Engineer: The target is pyridoxamine 5-phosphate oxidase from Acetobacterium: MNEVISYLNECGVFFISTVDGAKPKVRPFGFVMDYEGKLCICTSNKKPFFSQIKSNPSVEICSSKGAKWMRLQGNAVVCTTPESQAKALAVMPMLSGMYSVGDGSFEIIAIEDGIADFNTMTGEHHQVTL

The starting nanobody, numbered sequentially, is: QVQLQESGGGLVQPGGSLRLSCAASGLTVRDYNMGWFRQAPGKEREFVAMISWSGGSTDYADSVKGRFTISRDNGKNTVYLQMDSLKPEDTAVYYCAAALPFSFDVRYPDDIDSWGQGTQVTVSS

Predicted starting complex, target first:
Amino acid sequence: MNEVISYLNECGVFFISTVDGAKPKVRPFGFVMDYEGKLCICTSNKKPFFSQIKSNPSVEICSSKGAKWMRLQGNAVVCTTPESQAKALAVMPMLSGMYSVGDGSFEIIAIEDGIADFNTMTGEHHQVTL
Amino acid sequence: QVQLQESGGGLVQPGGSLRLSCAASGLTVRDYNMGWFRQAPGKEREFVAMISWSGGSTDYADSVKGRFTISRDNGKNTVYLQMDSLKPEDTAVYYCAAALPFSFDVRYPDDIDSWGQGTQVTVSS
């Protein structure tokens, strides 16, 4: 798990794909944290991303840097609590300009059942289970 | 808690100028991607301009390049849109927008975290 979070932070931006009915959707993210042993991101429940994961929790994250990339597949599960929100705000204080604990819109999302595959252009591969 | 309040809209003749202001409270404009979108009747809300949180780099929709200028005043916690050489096609409600620093695709309305209430700009002879 630490390897996955460290890699996502090293890349600075990563992309999360979701299902919207029959259509694929993807967008960039920049926030990730370890919360109680789970890989977590944050979002607003007013964004289409949130509606999409509520309808179908299946997600895949892709990120790359240089000749290395990672794919993380898993299920997005809402884990919003005052404690998880507070942790996110502590990890990235800039979020408190937009969001606060208990504001009714700030959501913390865990990636559960995660399987990460790391690959290089020279064919090296290893897998991390979350 | 975040509030973005637009002002400076109004009626102007083609070729004229307006300056829109977006006063922010509950966030610091220096730390976020700030921008402007607009929506004409019966159309989707479309990107106009943005200024990035870091370094202040700017981006514009092709339809307004060279005519519009986005800027910010961190001391007044305010973002501006200077609109010159206005055309009837610029008639719309203009919305101030704010997005987190890692919102990398701010040309899309869905990547915006906070919206203002809007101010009407009408360009008419």
């Amino acid at each position: 798990m630490n390897e996955v979070i460290s890699y996502l932070n090293e890349c600075g931006v990563f992309f999360i794909s979701t299902v919207d009915g029959a259509k694929p959707k993807v967008r960039p993210f920049g926030f990730v944290m370890d919360y109680e042993g789970k890989l977590c991101i944050c979002t607003s429940n007013k964004k289409p991303f949130f509606s999409q994961i509520k309808s179908n929790p299946s997600v895949e994250i892709c990120s790359s840097k240089g000749a290395k990339w990672m794919r993380l597949q898993g299920n997005a599960v809402v884990c919003t609590t005052p404690e998880s929100q507070a942790k996110a705000l502590a990890v990235m204080p800039m979020l408190s300009g937009m969001y606060s604990v208990g504001d009714g819109s700030f959501e913390i999302i865990a990636i559960e059942d995660g399987i990460a595959d790391f690959n290089t252009m020279t064919g090296e591969h290893h897998q991390v289970t979350l | 808690q975040v509030q973005l309040q637009e002002s400076g809209g109004g009626l102007v003749q083609p070729g004229g100028s307006l300056r829109l202001s977006c006063a922010a409270s509950g966030l610091t404009v220096r730390d976020y991607n700030m921008g402007w979108f607009r929506q004409a009747p019966g159309k989707e809300r479309e990107f106009v301009a943005m200024i990035s949180w870091s370094g202040g780099s700017t981006d514009y929709a092709d339809s307004v390049k060279g005519r519009f200028t986005i800027s910010r005043d961190n001391g007044k916690n305010t973002v501006y849109l200077q609109m010159d050489s206005l055309k009837p096609e610029d008639t719309a409600v203009y919305y101030c927008a704010a997005a987190l620093p890692f919102s990398f695709d701010v040309r899309y309305p869905d990547d915006i975290d906070s919206w203002g209430q809007g101010t009407q700009v009408t360009v008419s002879s």

Analyst: All structures and binding outcomes here are computed, not measured.

Engineer: In the binder's CDR3 loop, Ala98 grazes target Met98, Phe104 meets target Val13 and Pro28, and Asp110 meets target Pro48. Do tyrosine, leucine and threonine in their respective places damage the interface?

Analyst: Yes, binding likely suffers badly. No reliable pose emerges, so the cause is unclear.

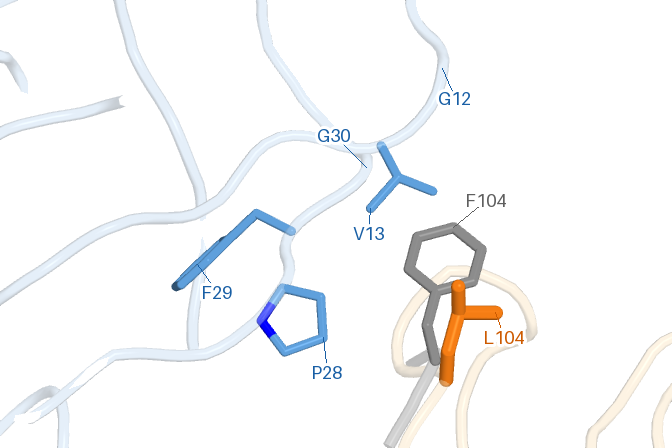
Leucine (orange) in place of Phe104 (gray), near target Val13 and Pro28 (blue). These views use one predicted model apiece and draw its polar contacts as dashes; the text counts only contacts that most of the models share.

Engineer: Binder Phe102, in CDR3, rests against target Met92 and Leu95. Does tryptophan in its place improve recognition?

Analyst: Yes, predicted recognition improves, making this the running best. Tryptophan keeps both contacts and adds target Phe29, Gly30 and Phe31. Its larger ring probably fills this hydrophobic patch better.

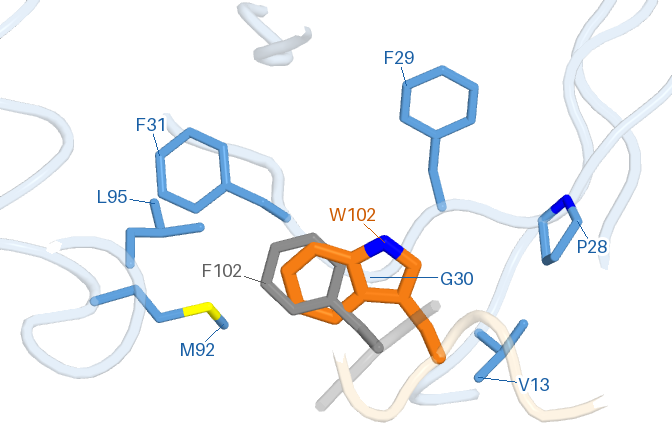
Tryptophan in place of Phe102, near target Phe29, Gly30, Phe31 and Met92.

Engineer: What comes of valine in place of Ala98, tyrosine in place of Pro101 and glycine in place of Asp111? Alanine grazes target Met98, proline meets target Met94, and aspartate brushes target Arg27 and Lys47.

Analyst: No meaningful predicted shift, so the running best stays. Valine sits against target Met98, while tyrosine finds no partner beyond proline's.

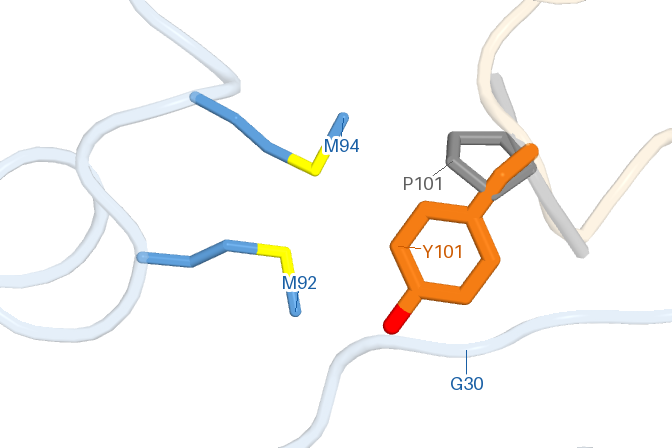
Tyrosine in place of Pro101, near target Met94.

Engineer: Binder Asp113, in CDR3, salt-bridges target Lys47, hydrogen-bonds target Tyr99 and touches target Met98. Does asparagine in its place, with isoleucine in place of Asp111, harm the interface?

Analyst: Yes, predicted binding suffers greatly. Asparagine keeps only the methionine contact, and isoleucine grazes the lysine. Losing the charge is a plausible cause, though neither mutation is isolated.

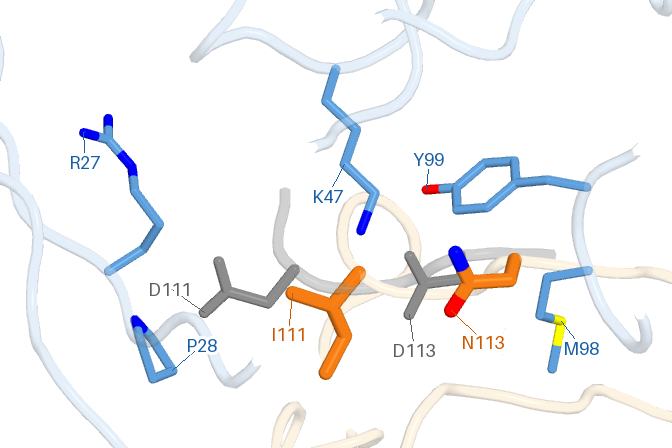
Asparagine in place of Asp113 and isoleucine in place of Asp111, near target Lys47.

Engineer: Does recognition improve with tyrosine in place of Asp111, leucine in place of Asp113 and methionine in place of Phe104, which touches target Val13?

Analyst: No, predicted recognition worsens sharply, with no trustworthy pose. Leucine cannot form the salt bridge, which may contribute.

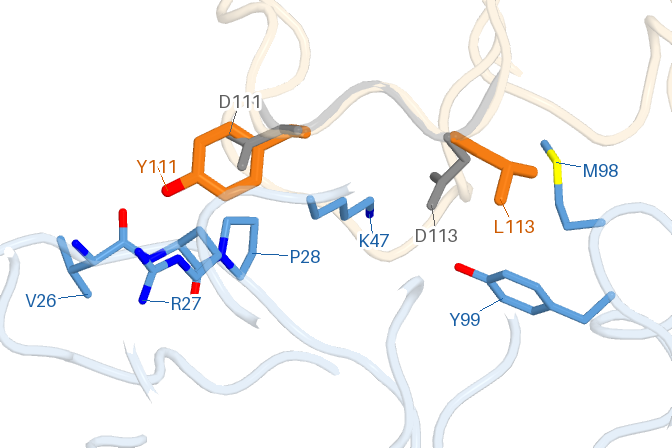
Leucine in place of Asp113 and tyrosine in place of Asp111, overlaid on the earlier pose near target Lys47.

Engineer: Binder Leu27, in CDR1, contacts target Met98, and binder Ile112, in CDR3, skims target Lys47. What's the outcome of asparagine and methionine in their respective places?

Analyst: A predicted improvement, and both carry forward. Asparagine meets target Gly97, while methionine stays peripheral. Binder Gln1 gains target Met98 and Tyr99, and binder Val2 forms a backbone hydrogen bond with target Gly97. The binder's N-terminus may be settling closer.

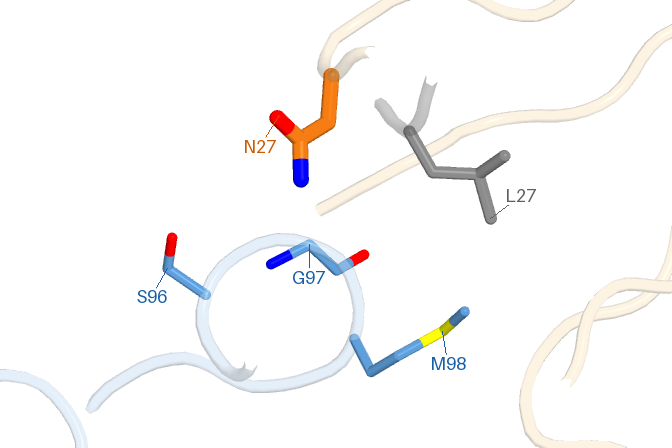
Asparagine in place of Leu27, near target Gly97 and Met98.

Engineer: Binder Trp102 now touches target Val13, Phe29, Gly30, Phe31, Met92 and Leu95. Does threonine in its place damage the interface?

Analyst: Yes, binding likely suffers. Of those partners, threonine retains only Gly30 and Met92, and seems too small to span the patch.

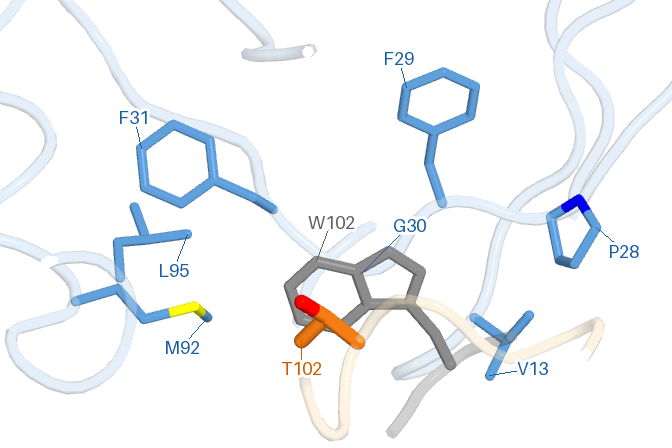
Threonine in place of Trp102, near target Gly30 and Met92.

Engineer: Is recognition better with leucine in place of Asp31, proline in place of Leu100 and glutamine in place of Asp110? On the target, the first, in CDR1, grazes Met94, the second contacts Leu95 and Met98, and the third meets Pro48.

Analyst: No, it is predicted to be far worse, without a dependable pose. Proline might distort CDR3, but any of the three could be responsible.

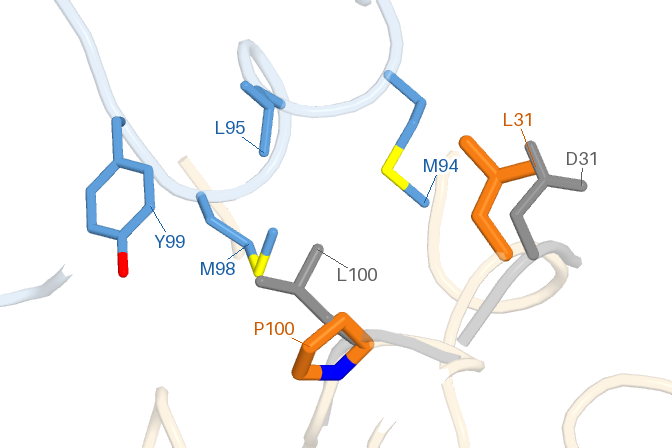
Proline in place of Leu100 and leucine in place of Asp31, near target Met94 and Met98.

Engineer: What results from alanine in place of Leu100 and phenylalanine in place of Trp102, both touching target Leu95, plus aspartate in place of Ser103, which brushes target Pro28?

Analyst: A large predicted reduction, with no convincing pose. Shrinking two hydrophobic side chains together may remove too much packing.

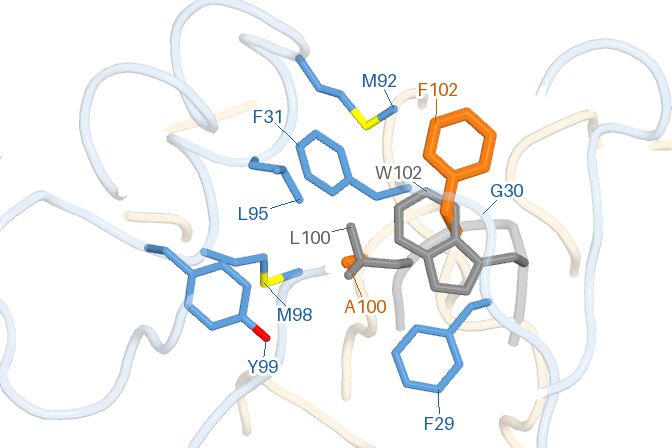
Phenylalanine in place of Trp102 and alanine in place of Leu100, near target Leu95.

Engineer: Does the interface suffer with serine in place of Trp102, on the hydrophobic patch, and tryptophan in place of Asp110, against target Pro48?

Analyst: Yes, predicted binding falls steeply and the pose is uncertain. Serine probably shares threonine's shortcoming, although the second mutation may also hurt.

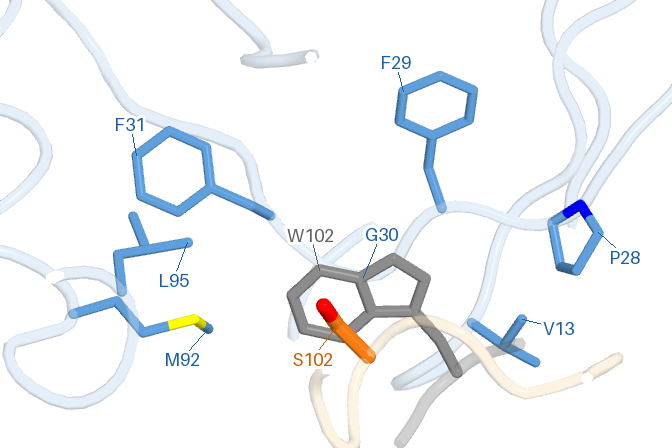
Serine in place of Trp102, near target Phe29 and Met92.

Engineer: Binder Tyr32, in CDR1, hydrogen-bonds the target's Met94 backbone and touches its Gly97 and Met98. Binder Leu100 contacts target Leu95 and Met98, and binder Met112 skims target Lys47. Does phenylalanine in place of both Tyr32 and Leu100, with valine in place of Met112, improve recognition?

Analyst: Yes, modelled recognition improves, and this mutant becomes the running best. Binder Phe100 covers target Met94, Leu95, Met98 and Tyr99. Binder Phe32 trades its hydrogen bond for packing, and valine makes no lasting contact. Broader coverage of this methionine-rich helix may explain the gain, though credit cannot be divided.

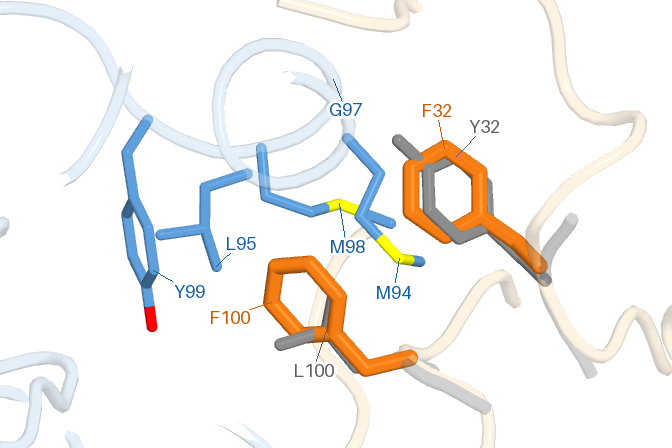
Phenylalanine in place of Leu100 and Tyr32, near target Met94 and Met98.

Engineer: What's the outcome of tryptophan in place of Phe32, tyrosine in place of Asp110 and serine in place of Asp113? On the target, the phenylalanine touches Met94, Gly97 and Met98, while the aspartates engage Pro48 and Lys47 respectively.

Analyst: A large predicted reduction. Tyrosine adds target Arg27, but tryptophan loses target Met94 and serine loses the salt bridge. Either loss could matter.

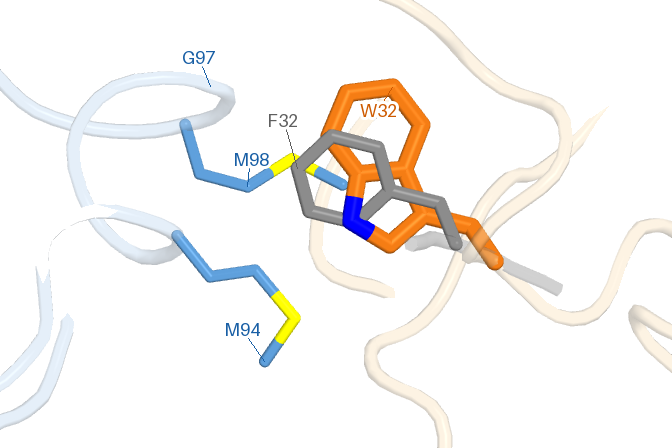
Tryptophan in place of Phe32, near target Met94, Gly97 and Met98.

Engineer: Is phenylalanine damaging in place of both the salt-bridging Asp113 and Trp102, now against target Pro28, Phe29, Gly30 and Met92?

Analyst: Yes, binding likely suffers severely. No reliable pose emerges, perhaps because the charge and the larger ring disappear together.

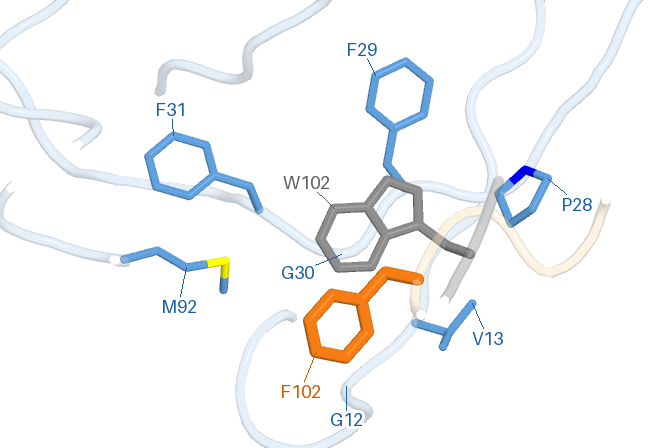
Phenylalanine in place of Trp102, near target Phe29 and Gly30.

Engineer: Binder Asn27 now hydrogen-bonds the target's Ser96 backbone and touches its Gly97, while binder Phe104 lacks a steady partner. Does leucine in place of each improve recognition?

Analyst: No, predicted recognition worsens. Binder Leu27 only grazes target Gly97 and Met98, and Leu104 stays unengaged. Binder Gln1 loses target Met98, Tyr99 and Asp103, suggesting a loosened N-terminus.

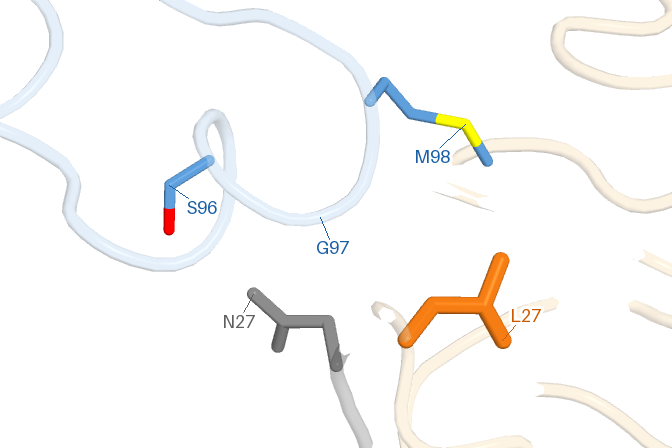
Leucine in place of Asn27, near target Ser96 and Gly97.

Engineer: And what comes of leucine in place of that hydrogen-bonding Asn27 alone?

Analyst: A predicted reduction. Leucine rests on target Met98, but the hydrogen bond and the same Gln1 contacts vanish. This isolates asparagine's advantage, which probably combines backbone bonding with positioning the N-terminus.

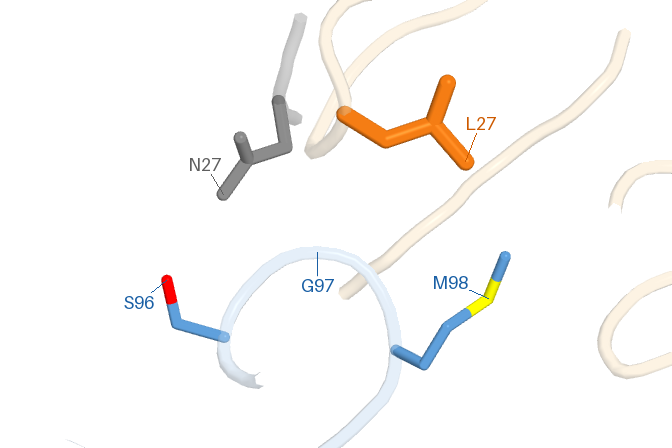
Leucine in place of Asn27, near target Ser96 and Met98.

Engineer: Do aspartate in place of Asn27, tyrosine in place of Trp102 and tryptophan in place of Asp113 harm the interface? The originals engage the target's Ser96, hydrophobic patch and Lys47 respectively.

Analyst: Yes, predicted binding suffers greatly. With three contact points altered and no credible pose, the cause stays unresolved.

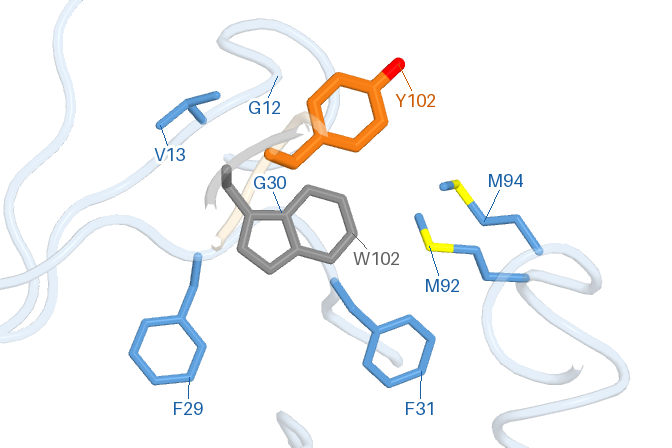
Tyrosine in place of Trp102, overlaid on the earlier pose near target Phe29 and Met92.

Engineer: Does recognition improve with leucine in place of both Asn27 and Phe100, on the target's helix, and phenylalanine in place of Trp102, on its hydrophobic patch?

Analyst: No, computed recognition is far worse. On the target, the leucines lose the Ser96 bond and contacts with Gly97, Met94 and Tyr99, while phenylalanine loses Pro28 and Met92. These losses probably accumulate.

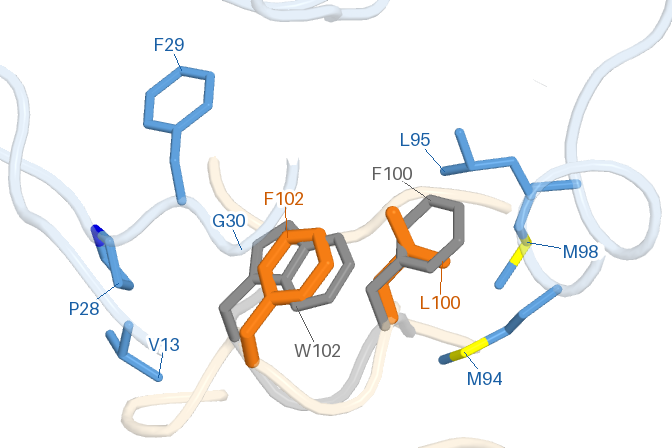
Phenylalanine in place of Trp102 and leucine in place of Phe100, near target Phe29 and Met98.

Engineer: What's the outcome of isoleucine in place of Val29 in CDR1, with leucine in place of Val106 and aspartate in place of Tyr108 in CDR3? None of the originals steadily touches the target.

Analyst: A predicted improvement, and all three are kept. Only aspartate reaches the target, just brushing its Arg27. Charge attraction might help, but the contacts don't explain the gain.

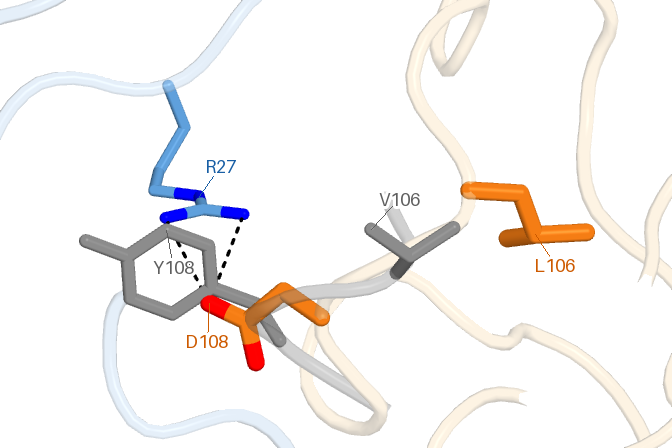
Aspartate in place of Tyr108 and leucine in place of Val106, with target Arg27.

Engineer: Which design is best overall?

Analyst: That last mutant, confidently modelled and predicted to bind far better than the start: QVQLQESGGGLVQPGGSLRLSCAASGNTIRDFNMGWFRQAPGKEREFVAMISWSGGSTDYADSVKGRFTISRDNGKNTVYLQMDSLKPEDTAVYYCAAAFPWSFDLRDPDDVDSWGQGTQVTVSS

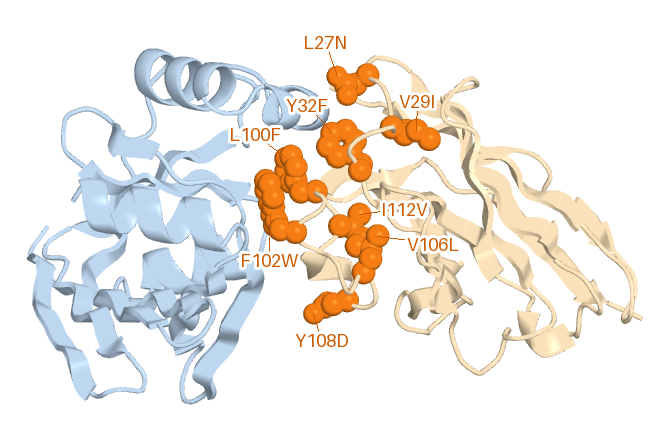
The final complex, with the target pale blue, the binder pale orange and mutated side chains as orange spheres.

Engineer: What does this target want from a binder?

Analyst: The predictions favor broad aromatic packing edged by polar contacts. Single mutations support binder Trp102, on the patch around target Phe29, Gly30 and Met92, and binder Asn27, beside target Gly97, where the N-terminus also docks. Combined mutations suggest phenylalanines at binder positions 32 and 100 against target Met94 and Met98, and aspartate at 113 opposite target Lys47. The final model also pairs binder Asp111 with target Arg27.

The predictions disfavor smaller side chains at binder position 102 and leucine at 27. Every mutant that replaces binder Asp110 or Asp113, or shrinks position 100, also fares far worse, though always alongside other mutations.